# Nanobody mutants against a stress responsive A/B barrel domain protein

The target was a bacterial stress responsive A/B barrel domain protein.

Target sequence: MLKHIVMWRYKDGAEGKSPLEHAQWMKQNLEALVGVVPEILDLEYGIDQMSTPASYHGVLTVVVADAEALKRYANHPEHLKIVDYASRVTESRVVVDYTL

Starting nanobody (binder), numbered sequentially along the chain: QVQLVETGGGLVQPGGSLRLSCAASGFTIGNSYMGWARQVPGKGLEWVSYIYLFDVTEYQDSVKGRFTISRDNAKSTVYLQMNSLKPEDTAVYYCATRKYDFETDEAVESWGQGTQVTVSS

Predicted starting complex, target first:
Amino acid sequence: MLKHIVMWRYKDGAEGKSPLEHAQWMKQNLEALVGVVPEILDLEYGIDQMSTPASYHGVLTVVVADAEALKRYANHPEHLKIVDYASRVTESRVVVDYTL
Amino acid sequence: QVQLVETGGGLVQPGGSLRLSCAASGFTIGNSYMGWARQVPGKGLEWVSYIYLFDVTEYQDSVKGRFTISRDNAKSTVYLQMNSLKPEDTAVYYCATRKYDFETDEAVESWGQGTQVTVSS
Repeated sequence: MLKHIVMWRYKDGAEGKSPLEHAQWMKQNLEALVGVVPEILDLEYGIDQMSTPASYHGVLTVVVADAEALKRYANHPEHLKIVDYASRVTESRVVVDYTL
Repeated sequence: QVQLVETGGGLVQPGGSLRLSCAASGFTIGNSYMGWARQVPGKGLEWVSYIYLFDVTEYQDSVKGRFTISRDNAKSTVYLQMNSLKPEDTAVYYCATRKYDFETDEAVESWGQGTQVTVSS
């Protein structure tokens, strides 16, 4: 199995929202993909509670079967709507993908 | 390089039918998010329909039951069968694809040149 971990830092004031509001939107919409995107074997979105200089605002952990399943997840129409939102409001994004 | 070429537009009477075709090259269409959008005169661009993996389809409410999107992967072609056409369906119809770009973390769109559909008596 492949674990896909993504962290975002959001632009303050983008689309009239705080970084916390962006993280909340991302959490709600990413979690809604469970049961809609069949490639998702497990999904968790966490919002940062510590707010240190090194902190990002939110983290996605998702498990898929393999790299081909990750590509299908990434290209799923409902996921692309979330990618559209994130592309407008994200200051920084980092990603790690590893096998279990 | 992704290229999309639409054909099959034209003039048709209300209640008539047209079949639009979108010939695609430069990528594998079977794994792609493919769709149709239209530019209605005096209005903005709006999505009409799309098709995804395992022939999962979605339609704008105003065309449900009248339009059918399909694809032929062997011919690299996506179709839009438009039945029971109404004057409000008059638009330039564009074929489009959206793909996740792992390098930029963005959805990348490619568009055709468009084909005119005119529904008038």

All structures and effects on binding were predicted computationally, and none was measured.

## The binder loops along the target's helical face

The modeled complex suggested that K99R left binding about the same. This CDR3 lysine had only grazed target N75, and the similarly charged arginine brushed N75 and L80, while binder F102 lost its packing against target L70. The starting sequence remained the working design.

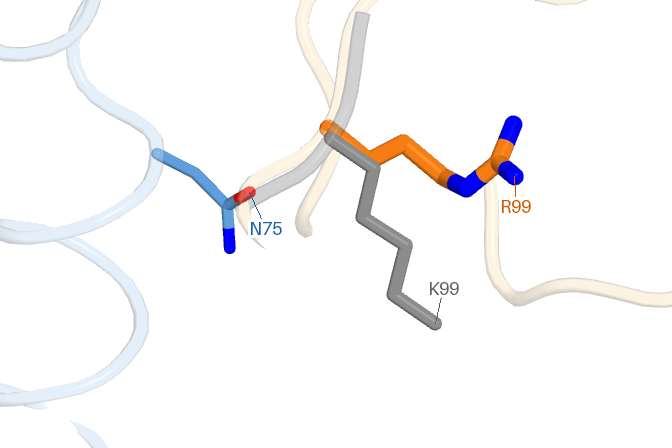
Binder mutation K99R near target N75, with the old side chain gray, the new one orange and target residues blue, as in all close-ups. In every panel, a dashed line is a polar contact in that particular model; the text follows the consensus of the predictions, so the two can differ.

Y100T was a predicted setback. The CDR3 tyrosine had packed against target A74, H79, L80 and V83, hydrogen bonded to R93, and bonded to N75 through its backbone. The mutant could not be placed reliably on the target, perhaps because threonine is too short to cover this largely nonpolar patch. It was not kept.

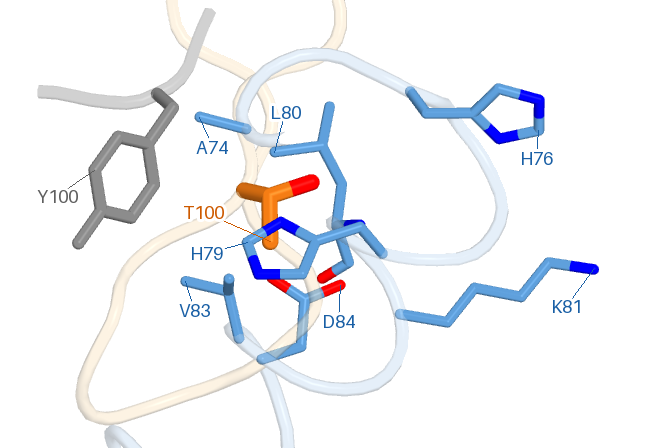
Y100T, overlaid on the earlier design's pose, near target A74, H79, L80 and V83.

Y33L with Y52K was read as a probable loss in predicted affinity. In CDR1, Y33 had rested on target P77 and L80. In CDR2, Y52 had packed against target N75, H76 and P77 and hydrogen bonded to the backbone of R72 and H76. Removing both rings left no dependable binding mode, so their effects could not be separated, and the pair was dropped.

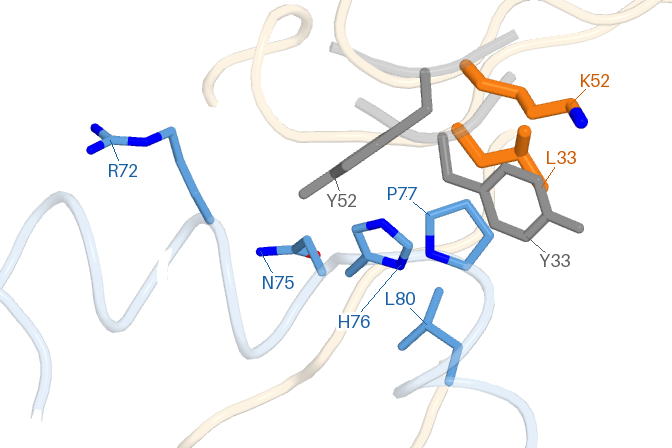
Y33L and Y52K beside target R72, N75, H76, P77 and L80.

With Y33V alone, predicted affinity fell below that of the working design. The mutant's placement was uncertain, but the shorter valine may have covered target P77 and L80 less well than tyrosine in this background. Y33 was retained.

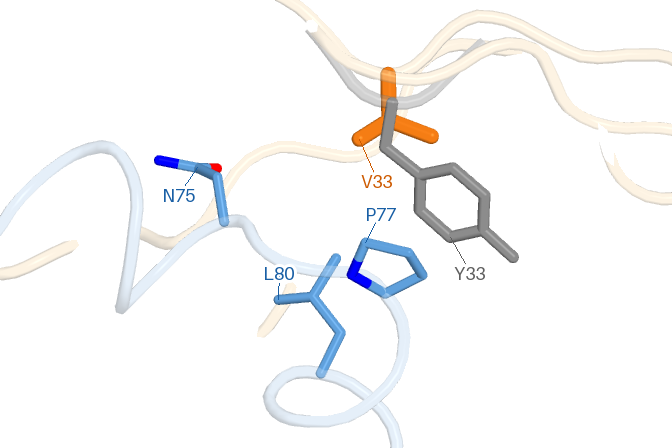
Y33V beside target N75, P77 and L80.

L53Y with Y100H was computed to be unfavorable. The CDR2 leucine had packed against target R72, and histidine put a smaller, more polar ring at the site facing target A74 and V83. No trustworthy complex emerged to show which change mattered, and neither was kept.

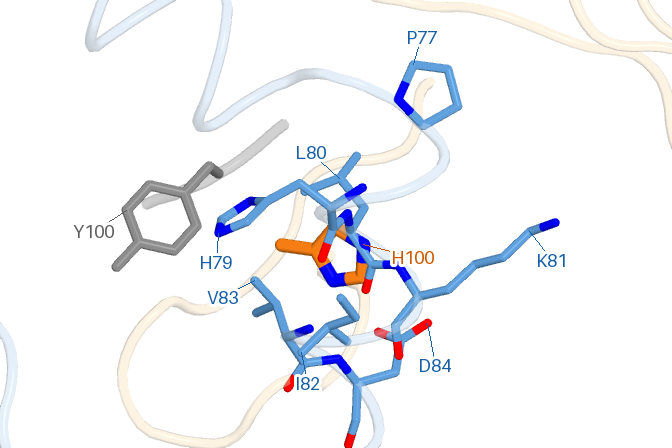
Y100H, overlaid on the earlier design's pose, near target H79, L80 and V83.

Modeling suggested that F102Y made little difference to binding. The CDR3 phenylalanine had packed against target L70, K71 and A74, whereas tyrosine made only light contact with these and N75. The added hydroxyl appeared to offer no benefit, and F102 stayed.

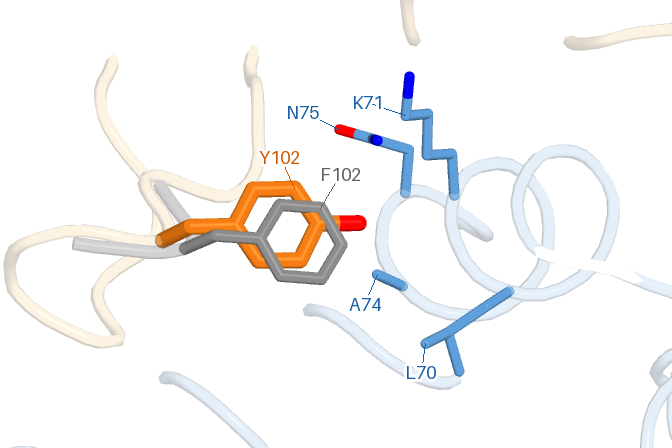
F102Y beside target L70, K71, A74 and N75.

Y52I with R98I amounted to a setback in the predictions. Isoleucine could reproduce neither the hydrogen bonds of Y52 nor the salt bridge to target D84 made by CDR3 residue R98, which also lay against target L80. Either loss could have contributed, although the mutant's position was too uncertain to tell. The working design was unchanged.

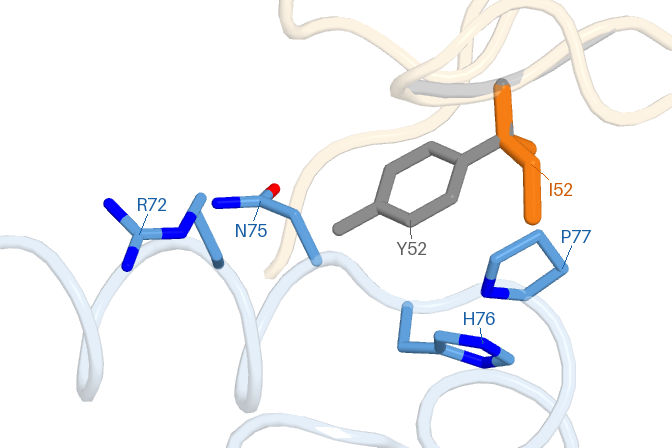
Y52I, overlaid on the earlier design's pose, near target R72, N75, H76 and P77.

## The rim and center of the interface

E58K probably made no real difference to predicted affinity. The CDR2 glutamate had scarcely reached target K81, and lysine made no lasting contact. The position seemed too peripheral for a charge reversal to matter, and E58 was kept.

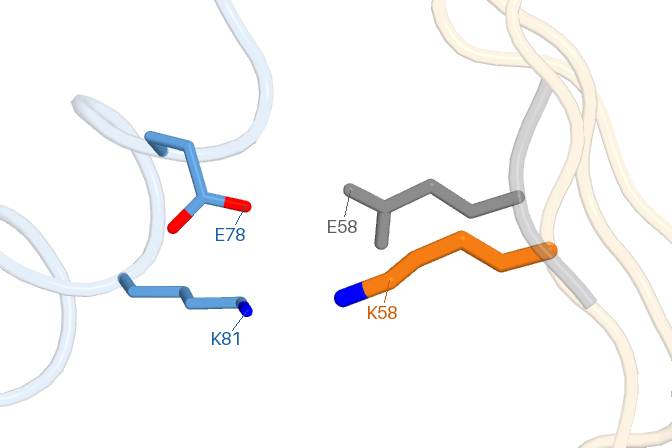
E58K near target E78 and K81.

With G30E, K99M and Y100F together, predicted affinity improved. In CDR1, E30 brushed target R72 where glycine had made no steady contact, and binder N31 began to pack against R72. The uncharged M99 settled against target N75, which lysine had only grazed. F100 kept the packing on target A74 and V83 and the backbone bond to N75, but gave up the contacts with H79, L80 and R93. The tyrosine hydroxyl thus seemed dispensable, though no single mutation could be credited. This mutant became the working design.

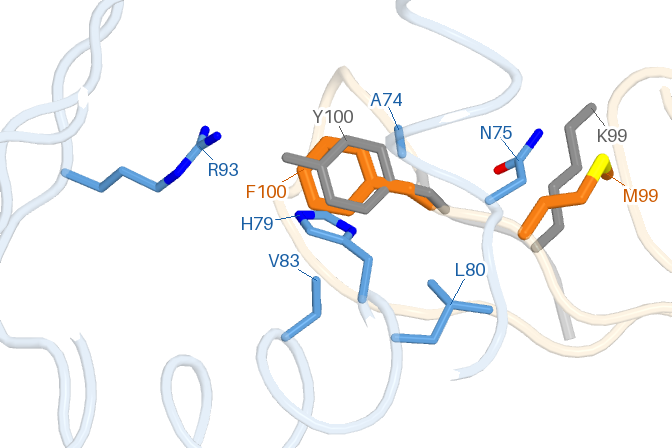
Y100F and K99M beside target A74, N75, H79, L80, V83 and R93.

L53M was predicted to be favorable. Leucine had packed only against target R72, whereas methionine reached N75 as well. Its longer, unbranched side chain probably adapted better to these polar residues while still burying nonpolar surface. The mutation was carried forward.

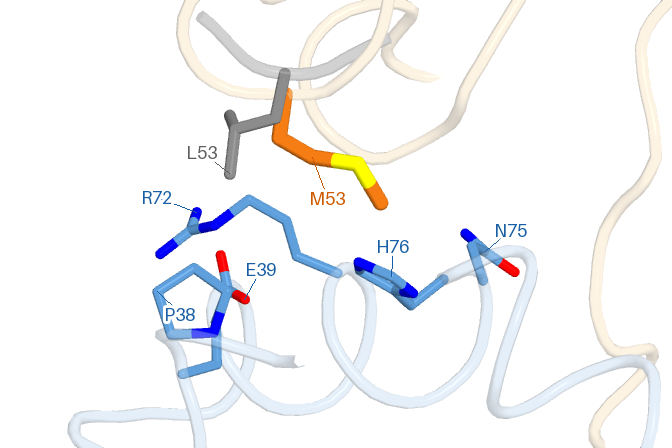
L53M among target P38, E39, R72, N75 and H76.

The model suggested that N31G, R98H and F100G together loosened binding greatly. By this stage binder N31 hydrogen bonded to target E68 and R72, packed against K71 and R72, and bonded to N75 through its backbone. The glycines removed this side chain and the ring lying on target A74 and V83, while histidine, shorter and mostly uncharged, was a poor substitute for arginine opposite target D84. No reliable complex was obtained, the loss could not be apportioned, and the mutant was discarded.

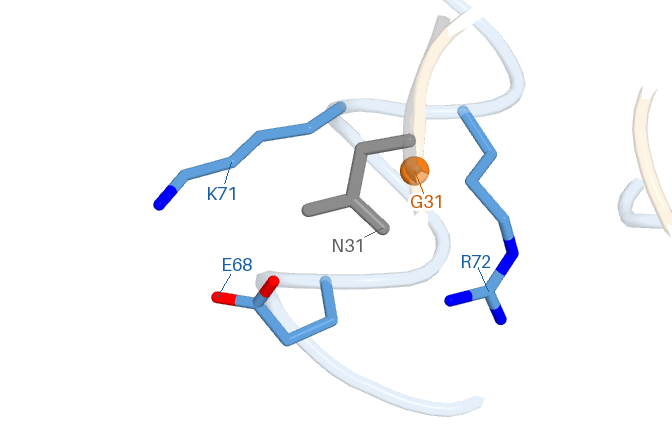
N31G, overlaid on the earlier design's pose, near target E68, K71 and R72.

## Contacts around target E39, P77 and R93

Y33V with F54Y was a large predicted improvement. Y33 now packed only against target P77, and valine preserved that contact. In CDR2, F54 had merely skimmed target E39 and R72, whereas tyrosine packed against P38 and E39 and hydrogen bonded to E39. These new contacts offered a plausible explanation, but F54Y was not tested alone. Y33V had been unfavorable by itself in the starting sequence, so its effect may have depended on the surrounding residues. Both mutations entered the working design.

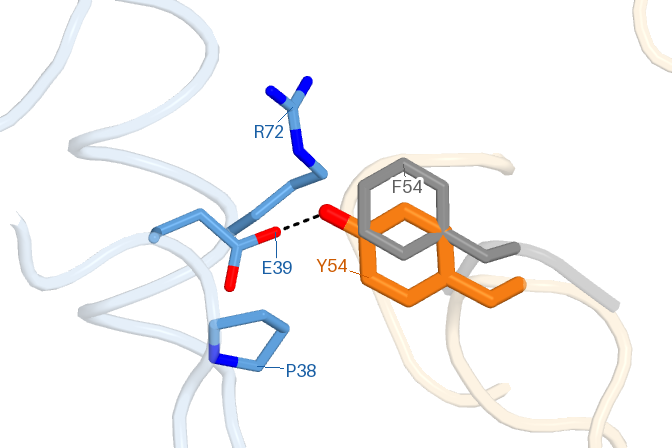
F54Y beside target P38, E39 and R72.

Y54T with D105A was read as a probable gain in predicted affinity. Threonine gave up the contacts with target P38 and E39. In CDR3, alanine lost the salt bridge to target R93 but still packed against it and gained a backbone hydrogen bond to S87, while binder F102 regained its packing on target L70. CDR3 may have seated better, although the contacts did not fully explain a gain despite those losses. Both mutations were kept.

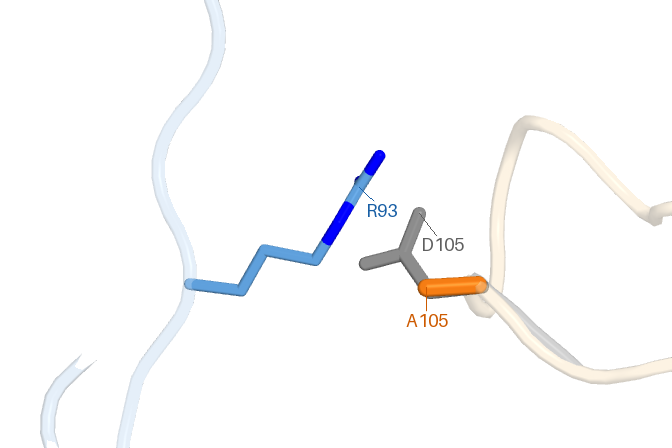
D105A beside target R93.

With Y52W, R98E and M99D, predicted affinity dropped sharply. Tryptophan added target H76 to the P77 contact of Y52, and D99 replaced packing on target N75 with a hydrogen bond. E98 still lay against target L80 but lost the salt bridge, bringing a negative charge near D84. Binder Y50 gained packing on target P77, but N31 lost its bonds to target E68 and R72, and S32 no longer rested on N75. The charge reversal and the weakened CDR1 contacts were plausible causes, though neither was isolated. The mutant was set aside.

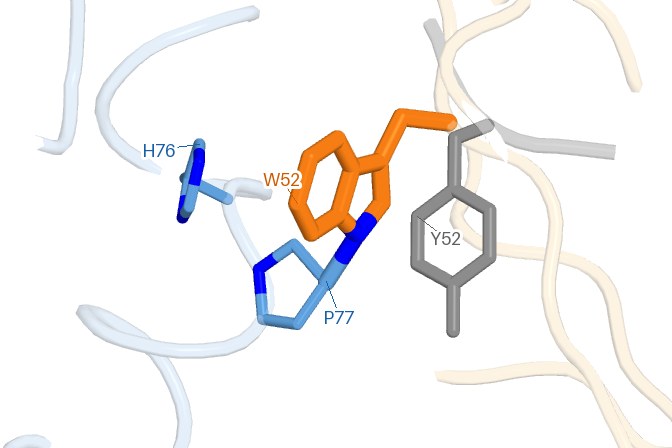
Y52W beside target H76 and P77.

## The CDR3 and CDR1 contacts

R98K with F102P was computed to be strongly unfavorable. Although still positive, K98 lost target D84 and L80 and only brushed N75. Proline kept packing on target L70 and A74, lost K71, and bonded to R93 through its backbone. The binder shifted: F100 reached target L80 and E103 made a backbone bond to R93, but E103 also approached the like charge of target D97, and N31 lost its hydrogen bonds to target E68, R72 and N75. Proline may have reshaped the loop, or lysine may have anchored it less well. Neither was adopted.

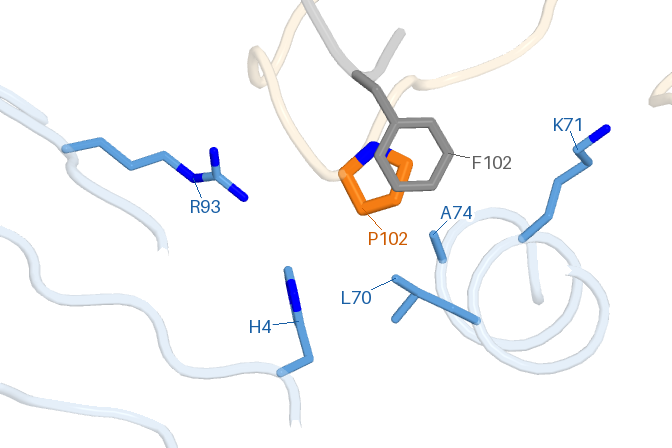
F102P near target L70, K71, A74 and R93.

The modeled complex suggested that M53L, M99K and A105D, all reversions to the starting sequence, together weakened binding. M53 had packed against target R72 and H76, but leucine made no steady contact, consistent with the earlier single mutant. K99 only skimmed target N75 and L80, and D105 recovered the R93 salt bridge while losing the bond to S87. Binder Y50 and Y52 gained contacts, but N31 lost its bonds to target E68 and R72 and its packing on R72. The working design was retained.

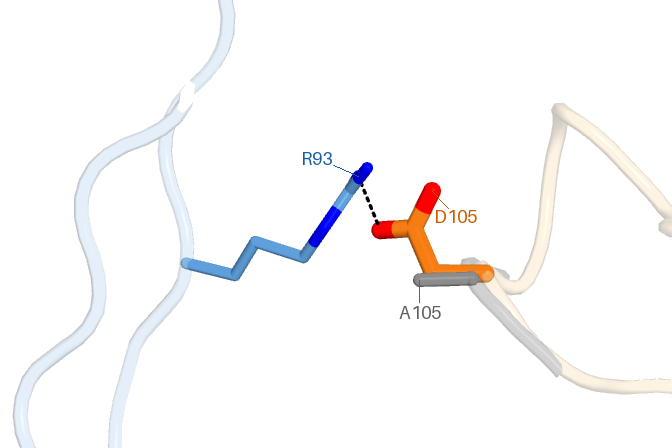
A105D beside target R93.

T28S was a neutral change in the predictions. Threonine and serine both made only marginal contact with target E68, suggesting that the methyl group contributed little at this edge of CDR1. T28 was kept.

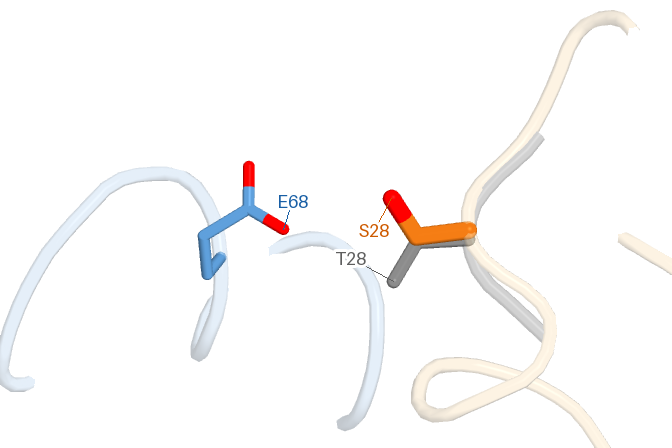
T28S near target E68.

## The resulting design and the target's preferences

The best design overall carried G30E, Y33V, L53M, F54T, K99M, Y100F and D105A. It was predicted to bind far better than the starting nanobody, with a confidently modeled interface.

Final sequence: QVQLVETGGGLVQPGGSLRLSCAASGFTIENSVMGWARQVPGKGLEWVSYIYMTDVTEYQDSVKGRFTISRDNAKSTVYLQMNSLKPEDTAVYYCATRMFDFETAEAVESWGQGTQVTVSS

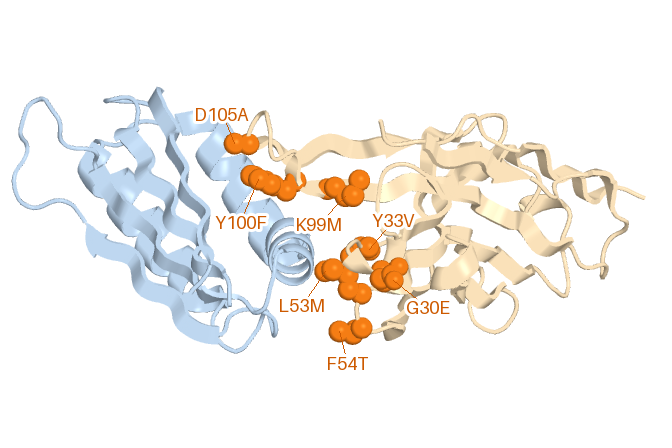
The final complex, with the target pale blue, the binder pale orange and side chains that differ from the start shown as orange spheres.

The predictions favored nonpolar packing on the target's helical face: an aromatic ring at binder position 100 over target A74 and V83, and another at 102 over L70, K71 and A74, neither needing a hydroxyl. Methionine was preferred to leucine at binder 53, beside target R72 and H76. Methionine at 99, against target N75, and alanine at 105, near target S87 and R93, were supported only in combination with other mutations. Binder Y52 and V33 covered target P77, though valine had fared poorly in the starting background.

The favored polar anchors were binder N31, bonded to target E68, R72 and N75, and binder R98, paired with target D84. Every mutant that replaced R98 or Y52, or lost the N31 bonds, was predicted to bind more weakly, although each carried several mutations. The predictions therefore argued for preserving these residues and avoiding small side chains at 100, and cautioned against an acid at 98 or proline at 102. Neither a salt bridge to target R93 nor a hydrogen bond to target E39 appeared necessary, and the changes tried at peripheral binder positions 28 and 58 made little predicted difference.